# Antibody replacements against a Chromobacterium Fe-S protein

The target is an iron-sulfur (Fe-S) protein from Chromobacterium, possibly a single domain of it. The site considered here spans helices, a strand and nearby loops, where many acidic side chains mingle with polar and nonpolar ones.

Target sequence: MSAKRPDSPCIAVCSTAVGDDICRGCARSFDEISQWCFMDEEERELVWQQLPLRQRGLKIAAVFACLPQLHPRDDGEWMSVPCLPWLFRMDGDCLWWRRGEEAARQRDCAGWGPAQVAAFLREQAETDSN

Starting antibody Fv: VH: QVQLQESGPGLVKPSETLSLTCTVSGFSVSKGRWHWVRQAPGKGLEWLGVINGFGLTEYNTPFTSRLTISVDTSKNQFSLKLSSVTAADTAVYYCARQFLGYFSHWGQGTLVTVSS VL: EIVLTQSPDFQSVTPKEKVTITCRASQSIFKRLHWYQQKPDQSPKLLIKHADILESGIPSRFSGSGSGTDFTLTINSLEAEDAATYYCQQDYGLRPTFGQGTKLEIK

Computed backbone of the complex, before any changes:
């Protein structure tokens, strides 16, 4: 019966309205926050499982001074930022990125911080656009 | 396999209370988000309200004074009561489960006619 | 309340043609939009979830696109069995709403 995780991921510090999709503190979307009390166990668990990945995306997007947008797909939750043409996601140490619905590309980014991932994605966009 | 089935009287007199029950099988009503949606003949889908397994409810604004949704975990059911009905409440009534935002499961629907 | 406006209300179409149905939201709902098909005397059937994800078991001629306020359901080569009414539905809050519906008939 007892779960060690709190009933919600709220830490009482919600983000600004600059990128109003995602709370900078808890990484839930504002829609998820508003619906949390109505969500069933499976829905909440799926959100909980996404939060660490979203926190990584928040740090990557912060290099671009923005919040990421979320793009749910059958293979997971992808992210985008306005200044890049990519949908991207982190799965462990592996970075995946793609243009629209094209086949995703993959890179092992073990040991990389958010700034290195962001620089790589920018570099890939510059190379790909040519 | 999750299944939903509406039940209740198909004919209700004006000014009386329309009462329907949705029986859930293959899944615990205490663990889901449960909706009522209706469709007047030849018209579109109209959301009525939601209840979760804890009994929290939210109703569509036009219905807040007339609509009650409840859950009975011992029977694995949730129910709708709509008071003071008129002919405008004649519709097919659906129960449905919401999962990840979309309605993943629907009952077959039951027609309720409001007539003298 | 988030209002969803579909266009057109009705369309008579020839088999094999491409059909496009639109749904416009009264405010941004990001990708919180789902599409349903309803045939006479049947419950709605989920086609597309989260704007552009095809539900398992749905033919690949169906696709969805859009984000924010403007969404599109496309049937790339209409089949006779696609004659039905189509609804969009948003989930960006506690109060889901439906579009008014688009009825497709076969010429």
């Amino acid at each position: 019966m007892s779960a060690k995780r709190p009933d919600s991921p709220c830490i009482a510090v919600c983000s600004t309205a600059v990128g109003d999709d995602i709370c900078r503190g808890c990484a839930r979307s504002f829609d998820e926050i508003s619906q949390w009390c109505f969500m069933d166990e499976e829905e909440r668990e799926l959100v909980w499982q996404q939060l660490p990945l979203r926190q990584r995306g928040l740090k990557i997007a912060a290099v671009f001074a923005c919040l990421p947008q979320l793009h749910p797909r059958d293979d997971g939750e992808w992210m985008s930022v306005p200044c890049l043409p990519w949908l991207f996601r982190m799965d462990g140490d592996c970075l995946w990125w793609r243009r629209g619905e094209e086949a995703a590309r993959q890179r092992d980014c073990a040991g990389w911080g958010p700034a290195q991932v962001a620089a790589f994605l920018r570099e890939q966009a510059e190379t790909d656009s040519n | 396999q999750v299944q939903l089935q509406e039940s209740g009287p198909g004919l209700v007199k004006p000014s009386e209370t329309l009462s329907l029950t949705c029986t859930v099988s293959g899944f615990s009503v205490s663990k889901g988000r449960w909706h009522w949606v209706r469709q007047a003949p030849g018209k579109g889908l109209e959301w009525l309200g939601v209840i979760n397994g804890f009994g929290l409810t939210e109703y569509n604004t036009p219905f807040t004074s007339r609509l009650t949704i409840s859950v009975d975990t011992s029977k694995n059911q949730f129910s709708l009561k709509l008071s003071s009905v008129t002919a405008a409440d004649t519709a097919v009534y659906y129960c449905a489960r919401q999962f990840l935002g979309y309605f993943s499961h629907w009952g077959q629907g039951t027609l309720v006619t409001v007539s003298s | 309340e988030i209002v969803l406006t579909q266009s057109p209300d009705f369309q008579s179409v020839t088999p094999k043609e491409k059909v496009t149905i639109t749904c416009r939201a009264s405010q941004s709902i990001f990708k919180r939009l789902h599409w349903y098909q309803q045939k006479p005397d049947q419950s709605p059937k989920l086609l597309i979830k989260h704007a552009d994800i095809l539900e398992s078991g749905i033919p690949s001629r169906f696709s969805g696109s859009g984000s924010g306020t403007d969404f599109t359901l496309t049937i790339n080569s209409l089949e006779a069995e696609d004659a039905a009414t189509y609804y969009c539905q948003q989930d960006y809050g506690l109060r889901p709403t439906f579009g008014q519906g688009t009825k497709l008939e076969i010429k």

The prefixes H: and L: mark the binder's heavy and light chains, each numbered sequentially; residues without a prefix belong to the target. All structures and binding effects here are model predictions, not experimental findings. Each step modifies the baseline, the best design so far.

## Step 1: H:Gly32→Asn/L:Ile53→Gln

What happens when amide side chains replace a glycine in CDR-H1 and an isoleucine in CDR-L2?

The variant ranks worse, so the starting design remains the baseline. The model cannot place either antibody reliably on the target, leaving no trustworthy contacts to explain the difference.

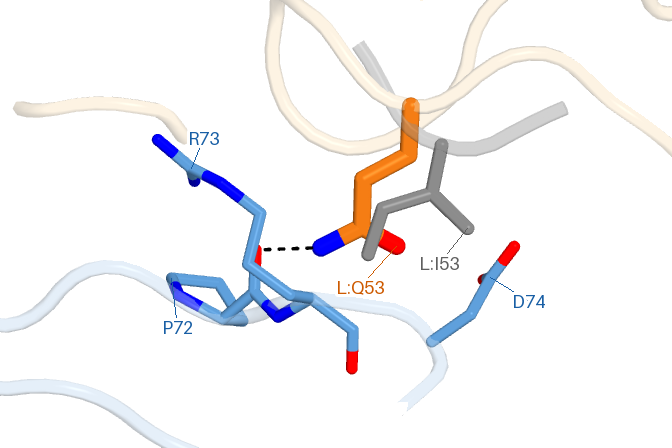
L:Ile53→Gln near target Pro72, Arg73 and Asp74, with the old side chain gray, the new one orange and target residues blue. These views use one predicted model apiece and draw its polar contacts as dashes; the text follows the consensus of the predictions, so the two can differ.

## Step 2: H:Leu56→Trp/H:Gln98→Ala

How does the design fare with a bulky aromatic in CDR-H2 and a shorter side chain in CDR-H3?

It is a poorer predicted binder, and both replacements are dropped. Tryptophan adds ring surface while alanine removes a hydrogen-bonding group, but the binding geometry is uncertain before and after, and neither can be singled out.

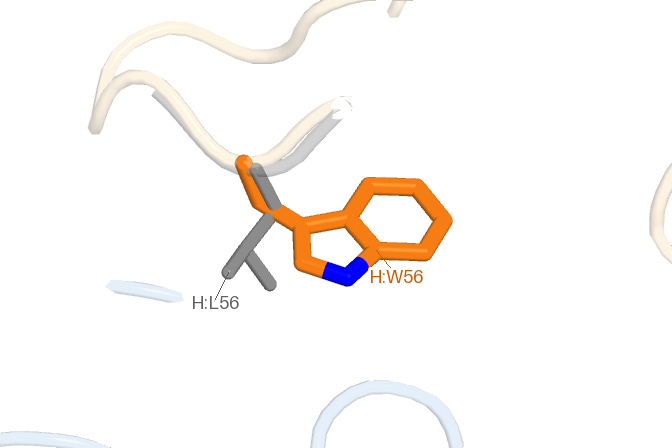
H:Leu56→Trp, with the old binder overlaid on the new pose and no target residue near enough to draw.

## Step 3: H:Asn52→Leu/L:Gly93→His

Suppose a CDR-H2 amide becomes nonpolar while a CDR-L3 glycine gains an imidazole ring. Which way does the prediction move?

By the model, this variant is less likely to bind, and the baseline stands. With no dependable placement for either design, the cause stays open.

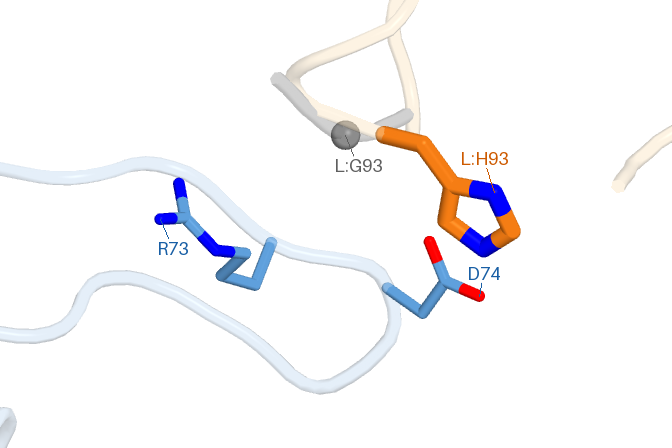
L:Gly93→His near target Arg73 and Asp74, with the old binder overlaid on the new pose.

## Step 4: H:Arg33→Trp/H:Phe99→Lys

What if CDR-H1 trades a positive charge for an aromatic ring, and CDR-H3 does the reverse?

Predicted affinity is lower, so neither replacement is kept. Net charge is preserved, but the antibody's orientation remains unresolved and contacts offer no explanation.

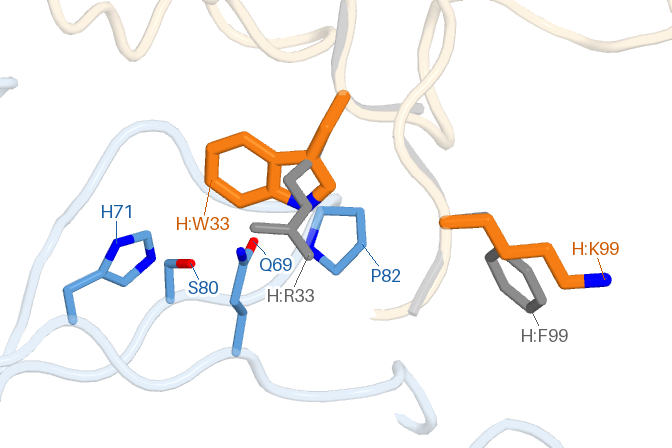
H:Arg33→Trp/H:Phe99→Lys near target Gln69, His71, Ser80 and Pro82, with the old binder overlaid on the new pose.

## Step 5: H:Phe99→Ile/L:Ile53→Tyr

What comes of removing a ring from CDR-H3 and adding one to CDR-L2?

The pair ranks worse, and the starting design is retained. Here too, the modelled complexes are too uncertain to interpret.

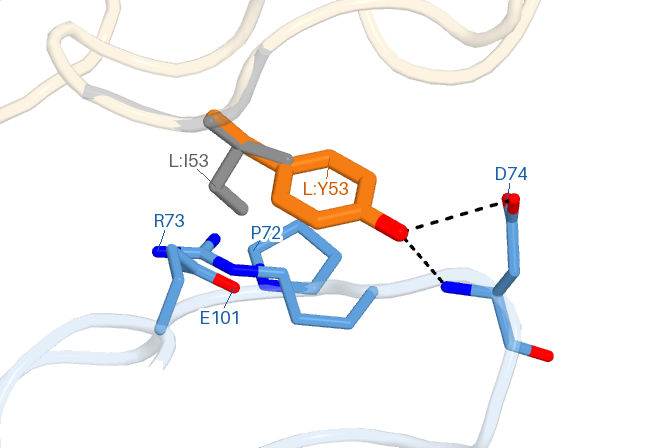
L:Ile53→Tyr near target Pro72, Arg73, Asp74 and Glu101, with the old binder overlaid on the new pose.

## Step 6: L:Lys31→Tyr

How does tyrosine compare with a flexible, positively charged lysine in CDR-L1?

It makes a far better predicted binder, which becomes the baseline. The antibody previously had no reliable placement; it now takes a defined one, with L:Tyr31 resting against target Pro72. Aromatic faces pair well with proline rings, so tyrosine plausibly supplies an anchor that lysine could not.

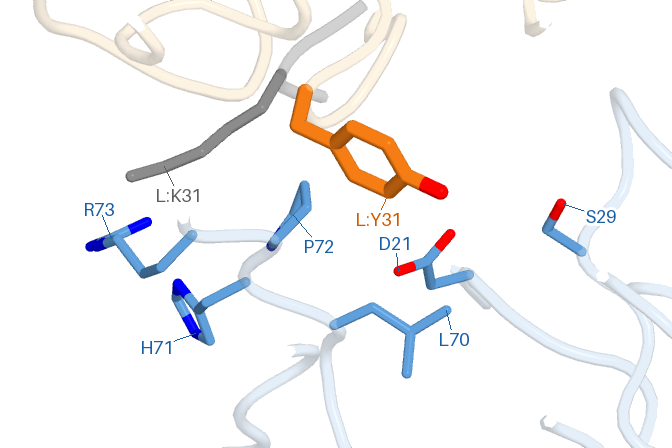
L:Lys31→Tyr among target Asp21, Ser29, Leu70, His71, Pro72 and Arg73.

## Step 7: L:Tyr92→Thr

What follows when a CDR-L3 tyrosine shrinks to threonine, which has a hydroxyl but no ring?

Predicted affinity is lower, and tyrosine stays. Its ring lies against target Phe30, whereas threonine touches target Asp31 instead.

Neighboring contacts shift too. L:Arg32 gains a hydrogen bond to target Ser29, and the L:Gly93 backbone gains one to Asp31. L:Asp91 loses both its close approach to the like-charged Asp31 and a hydrogen bond to Gln35. The lost aromatic packing may outweigh the gains, though these shifts blur the cause.

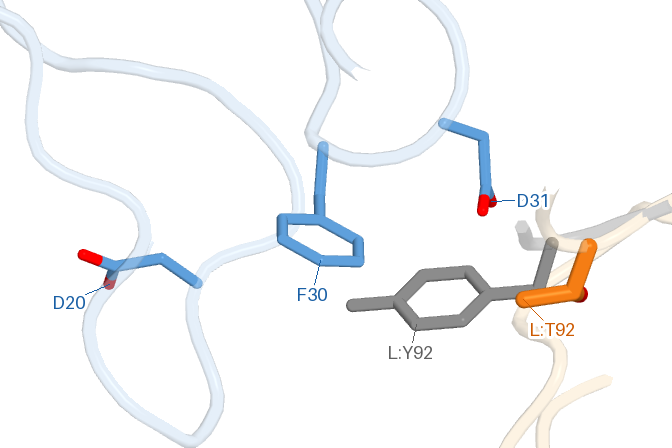
L:Tyr92→Thr beside target Asp20, Phe30 and Asp31.

## Step 8: H:Phe99→Tyr

What does adding a hydroxyl to this CDR-H3 ring do?

The ranking hardly moves, so the baseline keeps phenylalanine. Both rings lie against target Glu42 and Glu43, and tyrosine adds a hydrogen bond to Glu42. That bond may only repay the cost of taking its partners away from water.

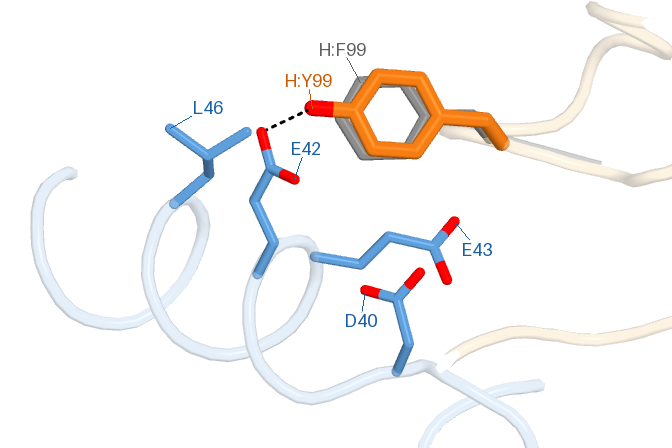
H:Phe99→Tyr beside target Asp40, Glu42, Glu43 and Leu46.

## Step 9: L:Phe30→Asn

How does the prediction respond when a CDR-L1 phenylalanine gives way to a small amide?

Predicted affinity is about the same, and the replacement is not carried forward. Phenylalanine covers target loop residues Gly19, Asp20 and Asp21. Asparagine reaches only Asp21 but hydrogen-bonds to it, apparently a roughly even exchange of broad packing for a polar contact.

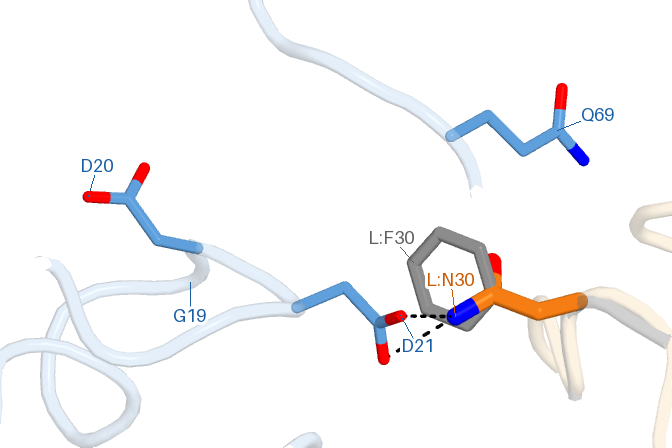
L:Phe30→Asn near target Gly19, Asp20, Asp21 and Gln69.

## Step 10: L:Gly93→Ser

What is the effect of a small polar side chain at this CDR-L3 position?

The variant ranks about level with the baseline, which is unchanged. Both residues hydrogen-bond to target Gln35 through the backbone, which may explain the tolerance. Nearby, L:Asp91 loses a hydrogen bond to Gln35 with no evident net cost.

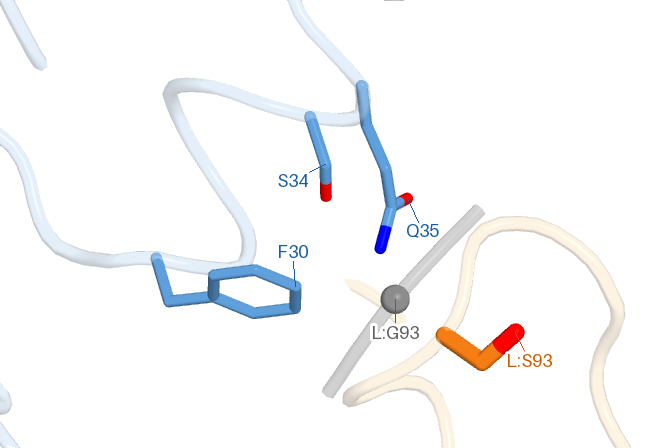
L:Gly93→Ser near target Phe30, Ser34 and Gln35.

## Step 11: H:Asn52→Trp

What happens if the compact CDR-H2 asparagine becomes tryptophan?

The model finds this variant far less likely to bind, and it is discarded. Asparagine hydrogen-bonds to the backbone of target Cys37 and sits against Phe38. With tryptophan, the antibody can no longer be placed reliably. The large indole probably neither fits this space nor reproduces the amide's bond.

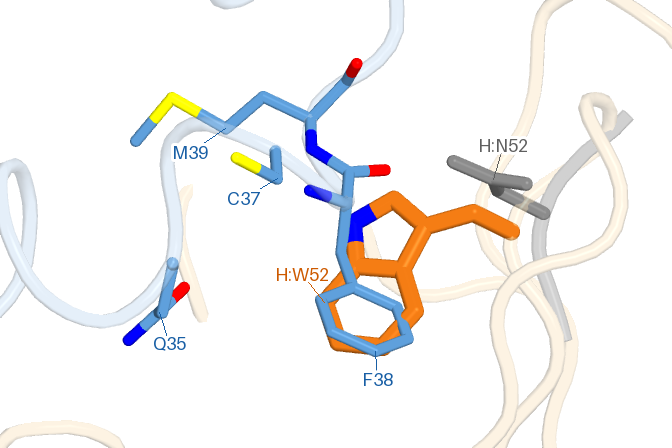
H:Asn52→Trp near target Gln35, Cys37, Phe38 and Met39, with the variant overlaid on the earlier design's pose.

## Step 12: L:Asp91→Ser

How does neutral serine compare with a negatively charged aspartate in CDR-L3?

Serine ranks far better and enters the baseline. Aspartate hydrogen-bonds to target Gln35 through its side chain, but also sits close to the negative Asp31. Serine gives up that bond, keeps the backbone bond to Gln35 and removes the pairing of like charges.

Meanwhile, L:Arg32 gains a salt bridge to target Asp21 and a hydrogen bond to Ser29, and L:Phe30 reaches Gln69. Relief of repulsion likely lets the light chain settle more favorably on this acidic patch.

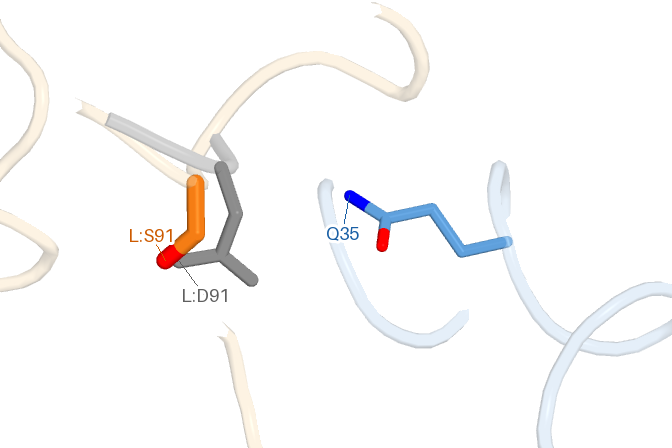
L:Asp91→Ser beside target Gln35.

## Step 13: L:Asp52→Trp/L:Gly93→Glu

What if CDR-L2 exchanges an acid for tryptophan while CDR-L3 acquires an acid?

Predicted affinity is higher, and both replacements are kept. L:Asp52 forms a salt bridge with target Arg73; tryptophan instead lies against Arg73 and Glu101. L:Glu93 preserves the backbone hydrogen bond to Gln35. Farther away, H:Arg97 gains a salt bridge to target Glu42, and H:Phe99 meets Leu46.

An indole can pack well along arginine, which may more than offset the lost salt bridge. Neither replacement is tested alone, however, so the credit belongs to the pair.

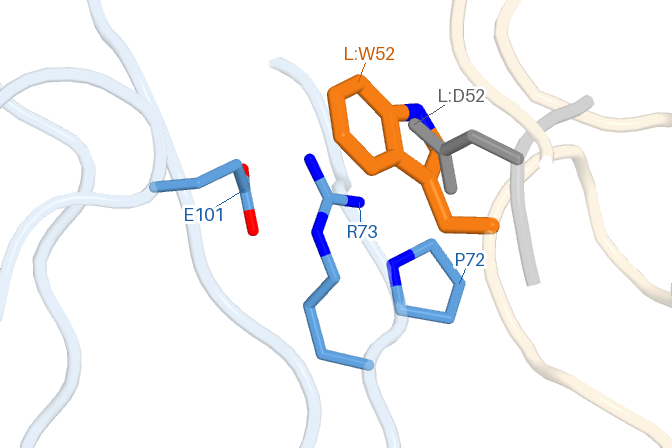
L:Asp52→Trp near target Pro72, Arg73 and Glu101.

## Step 14: H:Arg33→Leu

How does the design fare with nonpolar leucine in place of the CDR-H1 arginine?

It is a far poorer predicted binder, so arginine remains. Arginine forms a salt bridge with target Glu43, hydrogen-bonds to Gln35 and lies along Phe38 and Met39. Leucine retains only the Phe38 contact, and H:Asn52 loses its own packing against that ring. The position appears to need reach and charge as well as nonpolar surface.

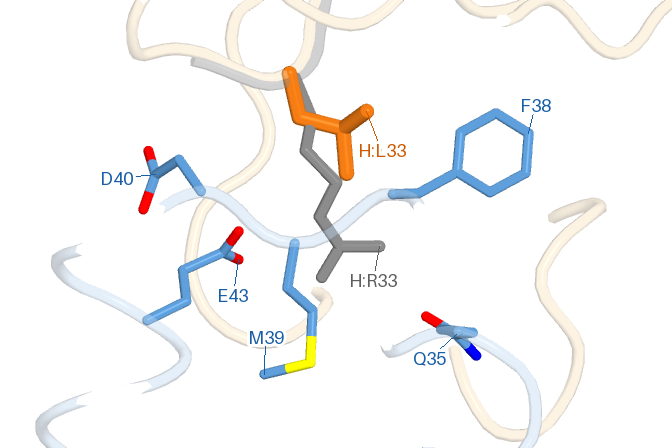
H:Arg33→Leu among target Gln35, Phe38, Met39, Asp40 and Glu43.

## The resulting design

The best design overall comes from step 13 and carries L:Lys31→Tyr/L:Asp52→Trp/L:Asp91→Ser/L:Gly93→Glu. It ranks far better than the start, and the model is confident of its interface.

Final sequence: VH: QVQLQESGPGLVKPSETLSLTCTVSGFSVSKGRWHWVRQAPGKGLEWLGVINGFGLTEYNTPFTSRLTISVDTSKNQFSLKLSSVTAADTAVYYCARQFLGYFSHWGQGTLVTVSS VL: EIVLTQSPDFQSVTPKEKVTITCRASQSIFYRLHWYQQKPDQSPKLLIKHAWILESGIPSRFSGSGSGTDFTLTINSLEAEDAATYYCQQSYELRPTFGQGTKLEIK

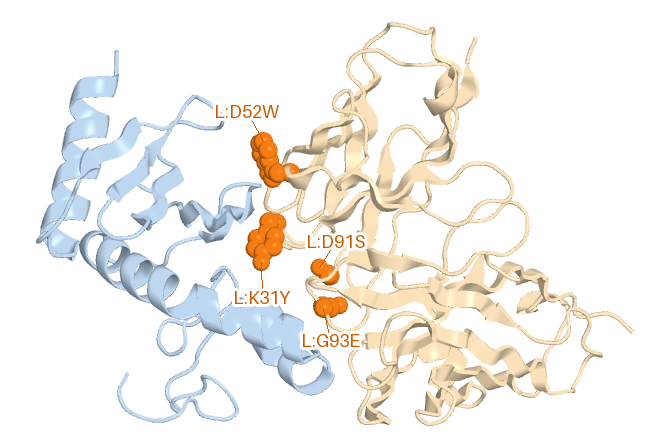
The whole final complex, with the target pale blue, the binder pale orange and side chains that differ from the start as orange spheres.

## What this target wants from a binder

The predictions favor aromatic side chains against the target's rings: L:Tyr31 on Pro72 and L:Tyr92 on Phe30. L:Trp52 beside target Arg73 is also favored, at least together with L:Glu93. Around target Phe38, they favor the long, positive H:Arg33, which reaches Glu43, and the compact H:Asn52, which bonds to the Cys37 backbone. L:Arg32 and H:Arg97 pair with further target acids in the model, although neither is varied.

A small neutral residue suits L:91, where the CDR-L3 backbone holds target Gln35. There is some latitude at H:99, L:30 and L:93, but a new hydrogen bond need not raise predicted affinity. The predictions argue against an acid at L:91 facing target Asp31, a bulky residue at H:52, loss of the ring at L:92 and a purely nonpolar side chain at H:33.